An arginine sits near the start of a helix on the sporulation inhibitor of replication protein SirA from Lysinibacillus. Nonpolar and acidic side chains follow it along the helix, and a strand and a proline-bearing loop lie nearby. This surface is the target for a helical minibinder of 63 residues.

Target sequence: MRTYSIYKIKEEHLTFIFGRERKLLEMMQGCEDANEKSLKELAYICETIHFDEIAAMLEAQLDSKYAHLEKTRNALFLEHPIKGKMAIYLVERKICVYCEGSRMLDLDLFQMLAKMSERFIAFNKQENECGWLKPMKYTMH

Starting binder: YKERLEKLLKNKKLREYIDYIPALKGLVKEAYEAIEEYEKTGDEKIKKLIEDILDKFEYLANN

Predicted complex (target, then binder):
Amino acid sequence: MRTYSIYKIKEEHLTFIFGRERKLLEMMQGCEDANEKSLKELAYICETIHFDEIAAMLEAQLDSKYAHLEKTRNALFLEHPIKGKMAIYLVERKICVYCEGSRMLDLDLFQMLAKMSERFIAFNKQENECGWLKPMKYTMH
Amino acid sequence: YKERLEKLLKNKKLREYIDYIPALKGLVKEAYEAIEEYEKTGDEKIKKLIEDILDKFEYLANN
């Protein structure tokens, strides 16, 4: 099972965060305790995630003939007969993603998010991997 | 399939995406494994997965 944490970085912090993604990852790992100080740091750097907007985009891209999407108040569950399964949870300013099966599901989500904003960054704690969902060169100009 | 994949992986823009977007390195490995399994089994579902992956890589290489 693959897991990702996805954050939307505030525009005023983009130039500072670019090139310092590893330091951001270390800070976000320290914030997992959900204490008051950690939540303030998260709110300072990251924007609120709009779950309904994400859900609408996923529903619009879904071919209902081959895939099933279930929506709750704060979660989305996608099943695709060939690509696999995905669960997406919104936790205030973090998108928690759990994937099984083909990485095509991961890429489909990332490309959808990149269409919504160039300010999404994803972390994979298991692989110690991080990256922006769209190259930043287009956003700086 | 394998020849098509290797040709796509030489594309500079696709390489840029692979270095930037999480999961794409793993998807490259997944593509090689799926091609090998298809050569052994002829499974139509695996064939469709391979085609979807290669089409996505081609899209990224041109956009």

All structures and binding effects here are model predictions, not experimental findings.

The arginine is the target's R103. At the start, binder A23 and L27 rest against it, while binder E30 hydrogen-bonds to its backbone and to target S102. On one flank, binder Y17 and Y20 meet target P135. On the other, binder I53 and K56 meet target M104. Each variant is made from the baseline, the best design so far, and compared with it.

Y20I/G26F is predicted to reduce affinity. Isoleucine keeps the tyrosine's contacts with target W132 and P135, and phenylalanine lies against target R103 and E127, where glycine only grazed R103. Binder K13 also comes close to target K137. Repulsion between these lysines may contribute, but the effects of the two changes cannot be separated.

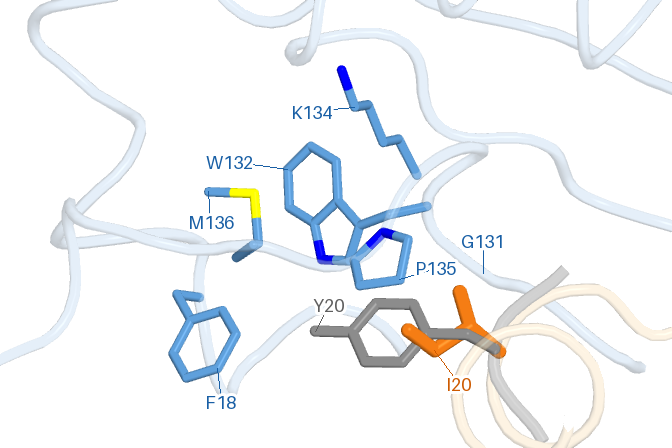
Y20I near target W132 and P135, with the old side chain gray, the new one orange and target residues blue. Each close-up shows one of several predicted models, with close polar atoms joined by dashes; the text counts only contacts that most of the models share.

P22H/K56Y is modeled as unfavorable for binding. Histidine contacts target E129 in place of G131. Tyrosine still covers target M104 and L107, but gives up the lysine's salt bridge to D108 and hydrogen bond to Q111, a plausible source of the loss.

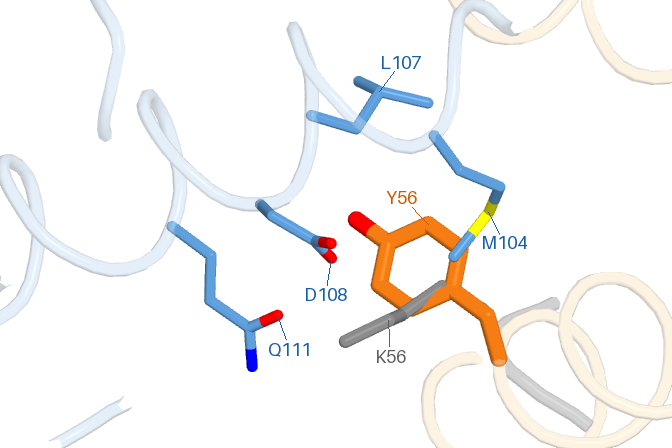
K56Y beside target M104, L107, D108 and Q111.

The modeled complex suggests that P22H/D52E loosens binding. The longer glutamate forms a salt bridge with target K83, which aspartate hardly reached, while histidine again trades target G131 for E129. P22H appears in both of these weaker variants, hinting that the binder's loop benefits from proline's rigidity, though it is not tested alone.

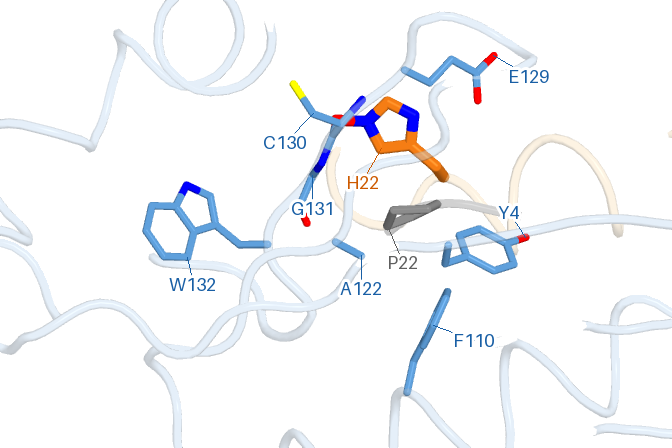
P22H near target E129, C130, G131 and W132.

A23Y is expected to leave the binder holding less tightly. Alanine fits against target R103 and D106, and the tyrosine variant cannot be placed reliably. The ring may simply be too large for this spot.

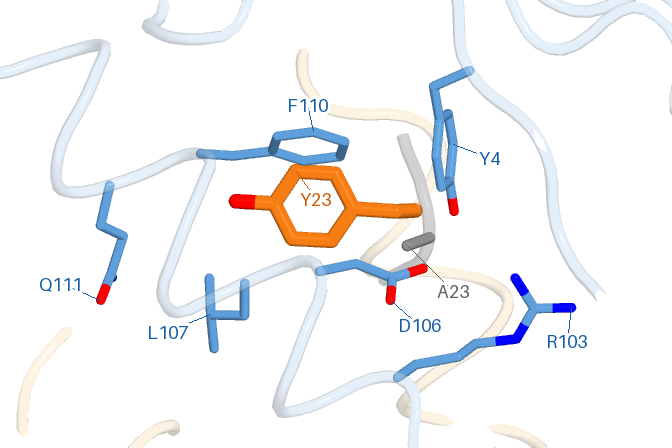
A23Y among target Y4, R103, D106 and L107.

For E30V, the prediction is a large drop in affinity. No dependable bound structure emerges, but valine's side chain cannot make the glutamate's hydrogen bonds to target S102 and the R103 backbone. A carboxylate suits the exposed backbone NH groups at the start of a helix, so the change probably removes an anchor.

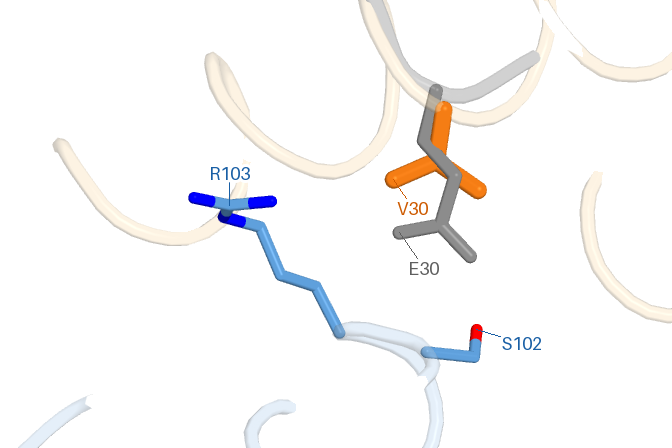
E30V laid onto the earlier design's pose, beside target S102 and R103.

E16F/L27M comes out unfavorable in the model. Phenylalanine reaches target P135 from a position that had no stable contact, and methionine adds target L107 to the leucine's contacts with R103 and M104. These gains do not explain the loss. The starting design remains the baseline.

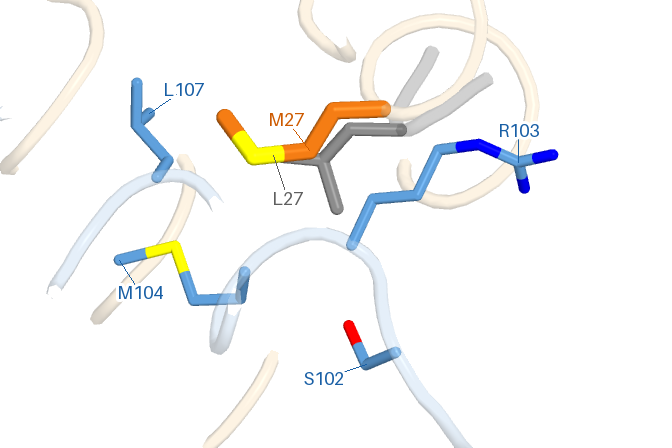
L27M beside target R103, M104 and L107.

Modeling suggests that Y20Q/I21V tightens binding. Glutamine gives up the tyrosine's contact with target W132, stays against P135 and hydrogen-bonds to the backbone of M136. Valine settles against target L133, K134 and P135, where isoleucine only brushed the surface, and binder P22 gains target C130. Smaller side chains may let the target's loop fit more closely, although neither change can be credited alone. Both enter the baseline.

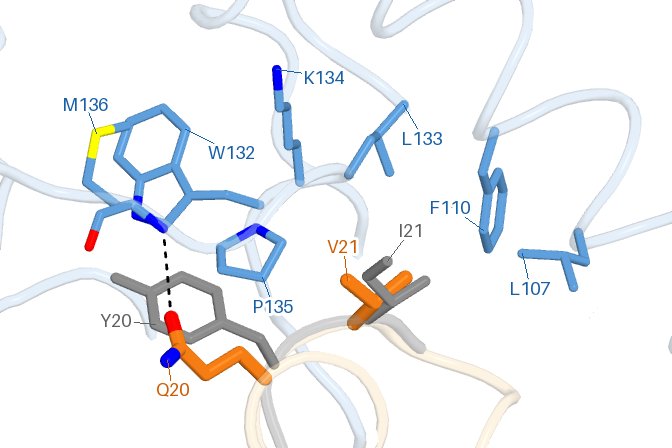
Y20Q/I21V along target W132, L133, K134, P135 and M136.

With Y17F/G26Y, the binder is expected to hold less tightly. Phenylalanine preserves the contact with target P135, and the new tyrosine lies against target R103 and E127. Binder A23, however, loses its contact with target R103 and its backbone hydrogen bond to E129. An aromatic ring at binder position 26 again accompanies a loss, perhaps because it disturbs the neighboring loop.

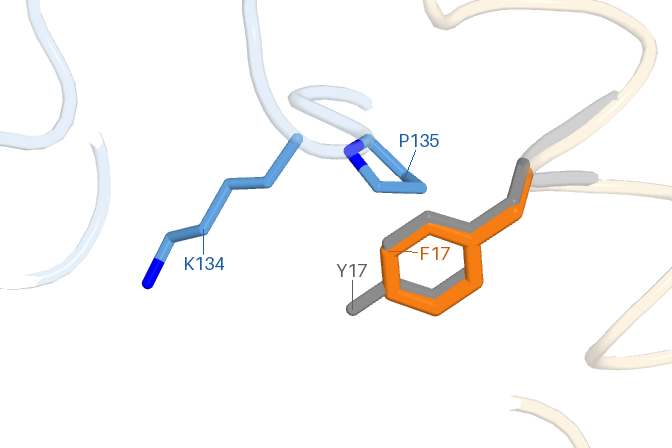
Y17F beside target K134 and P135.

Y17A/E30D is computed to lower affinity. Alanine scarcely reaches target P135, on which the tyrosine rested. Aspartate forms a salt bridge with target R103 but lacks the glutamate's hydrogen bonds to S102 and the R103 backbone. Together with E30V, this suggests that reach matters as well as charge, though the missing ring could also be responsible.

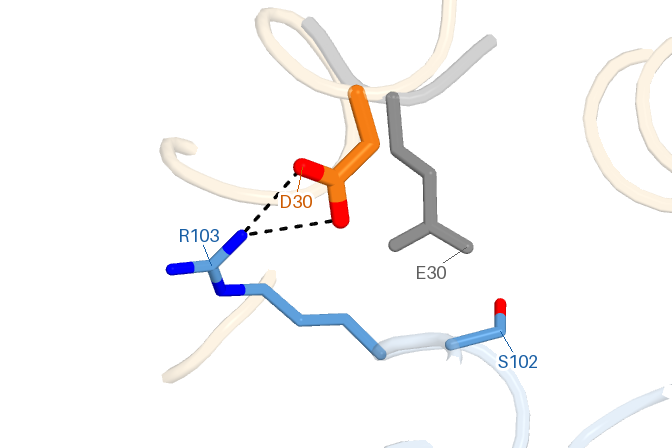
E30D beside target S102 and R103.

A23D/K56H is strongly unfavorable for predicted binding. Aspartate gains a hydrogen bond to target Y4 and a salt bridge with R103, but brings its negative charge close to D106. Histidine replaces the lysine's salt bridge to target D108 with a hydrogen bond and loses Q111. Repulsion at one position and weaker charge pairing at the other may outweigh the gains.

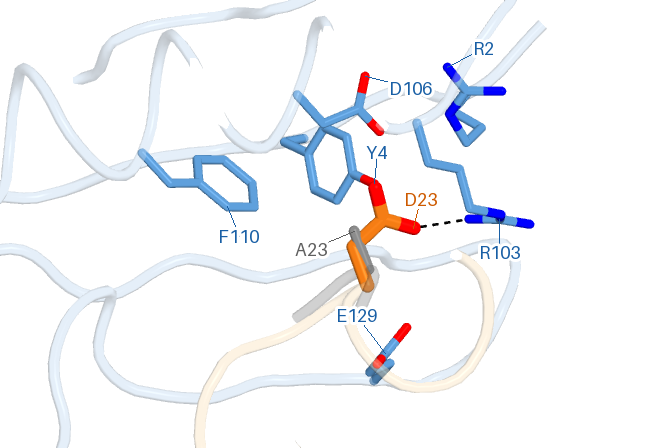
A23D among target Y4, R103, D106 and E129.

The modeled complex points to looser binding for Y17R/I53V. Valine keeps the isoleucine's contact with target M104, but arginine only skims P135. Nearby, binder Q20 loses its hydrogen bond to target M136, and binder V21 leaves L133 and K134. The ring at position 17 may therefore help seat its neighbors on the target's loop.

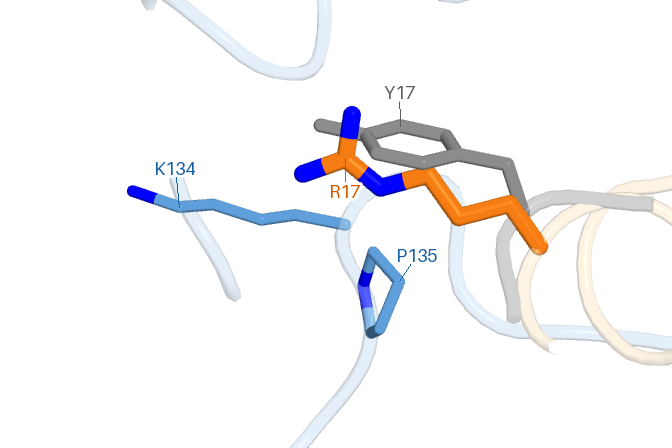
Y17R beside target K134 and P135.

V21N/K56Y is expected to leave the binder holding far less tightly. The model finds no trustworthy placement, so only the old contacts offer clues. Asparagine puts a polar amide where valine nestled against target L133, K134 and P135, and tyrosine again removes the charge that paired with target D108. Both flanks may suffer at once.

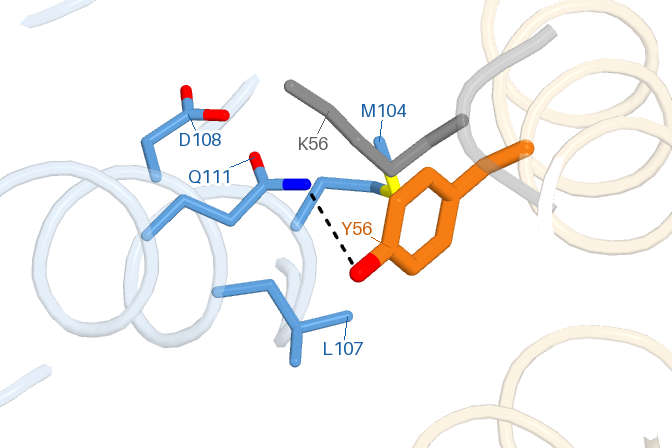
K56Y with target M104, L107, D108 and Q111.

L27A/K48E is predicted to enhance affinity. Glutamate keeps the lysine's contact with target I82 and adds a salt bridge to K65. Alanine largely withdraws from target R103 and M104, while binder Y59 gains contact with target Q111. The charge reversal is an appealing explanation, but the smaller side chain may also let the helices settle differently. Both changes join the baseline.

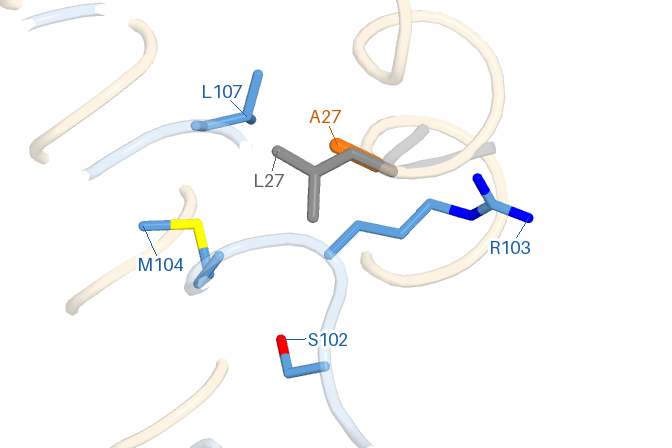
L27A near target R103, M104 and L107.

A23S is modeled as favorable for binding. Serine retains the alanine's contact with target D106 and its backbone hydrogen bond to E129, and adds hydrogen bonds to target Y4, R103 and D106. Because this change comes alone, the gain belongs to it. A hydroxyl seems to satisfy this polar pocket without tyrosine's bulk or aspartate's charge. A23S is carried forward.

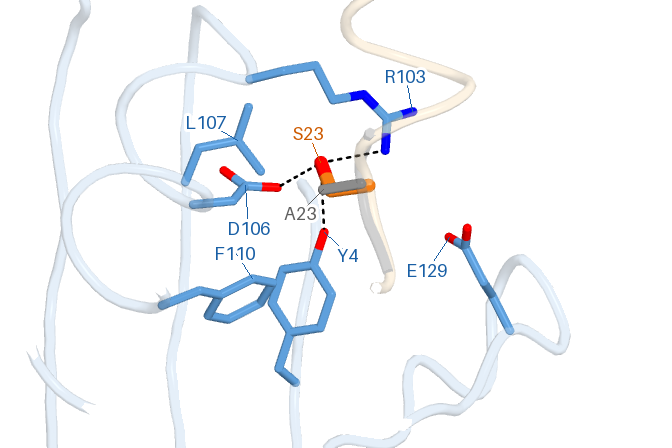
A23S among target Y4, R103, D106 and E129.

The model suggests that N11S leaves binding about the same. Neither asparagine nor serine makes lasting contact with the target from this binder loop, and the baseline keeps N11.

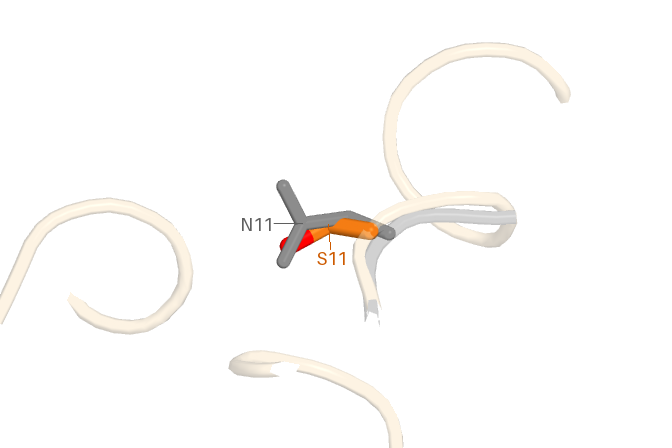
N11S, with no target residue close enough to draw.

With K12P/I46V, the binder is expected to hold about as tightly as before. Neither position engages the target, before or after. Binder E16 picks up contact with target P135 without evident benefit, and neither change is kept.

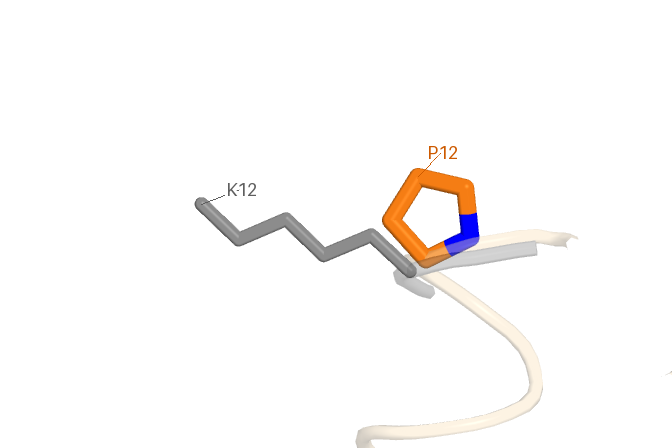
K12P, with no target residue near enough to show.

K2L is predicted to be roughly neutral for affinity. Lysine and leucine alike lie off the interface in the binder's first helix. The contact between binder E16 and target P135 appears again, and the baseline stands.

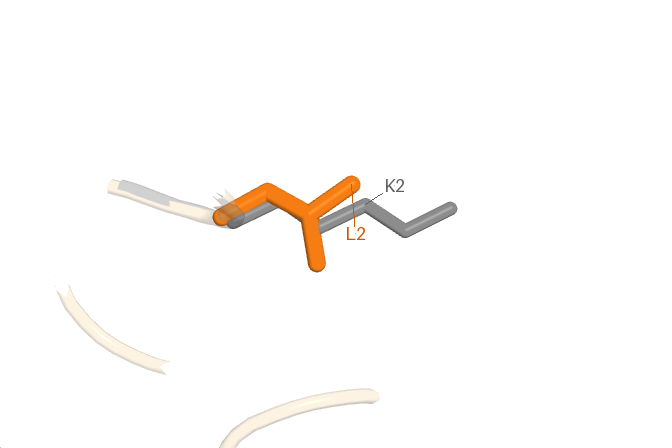
K2L, with no target residue within drawing range.

I46V alone has no appreciable effect on modeled binding. Neither side chain makes stable contact with the target from this position in the binder's fourth helix, consistent with the earlier paired result. The change is not kept.

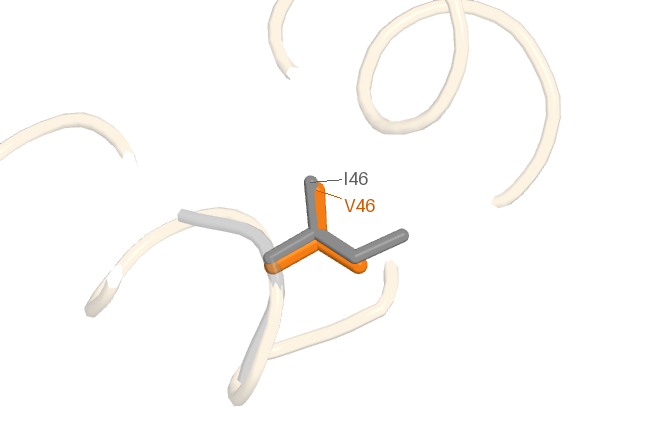
I46V, with no target residue close enough to appear.

The best design overall carries Y20Q/I21V/A23S/L27A/K48E. It is predicted to bind far better than the start, and its interface is modeled with confidence.

Final binder: YKERLEKLLKNKKLREYIDQVPSLKGAVKEAYEAIEEYEKTGDEKIKELIEDILDKFEYLANN

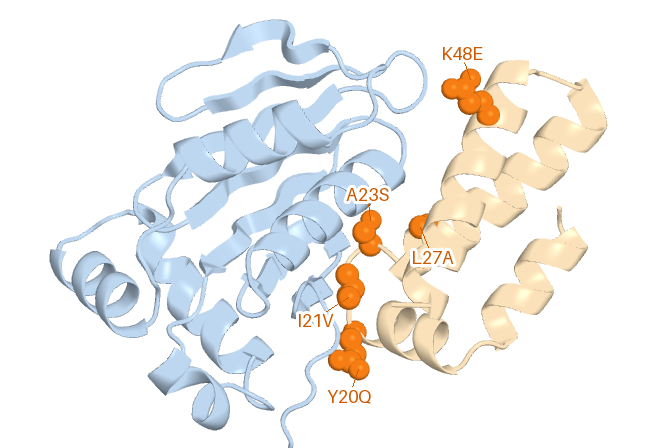
The whole final complex, with the target pale blue, the binder pale orange and the side chains that differ from the start as orange spheres.

At the center of this site, the predictions favor precisely placed polar groups. Binder position 23 does best with a small, uncharged hydroxyl facing target Y4, R103 and D106, and position 30 with a glutamate that reaches target S102 and the R103 backbone. These are the firmest lessons, because single changes support them.

The flanks are inferred from paired changes. Along the target's strand and loop, the predictions favor tyrosine at binder position 17, glutamine at 20 for the M136 backbone, a compact nonpolar valine at 21 and proline at 22. On the other side, they favor complementary charges, with binder E48 facing target K65 and binder K56 facing target D108 and Q111. Binder L24 and I53 cover target L107 and M104, and alanine suffices at position 27.

The predictions argue against bulk or negative charge at binder position 23, a shorter side chain at 30 and, more tentatively, aromatic rings at 26 or loss of the lysine at 56. The changes tried away from the interface make little difference, and added contact alone is no guarantee of gain: this target appears to prefer modest side chains that match its hydrogen-bonding groups and charges.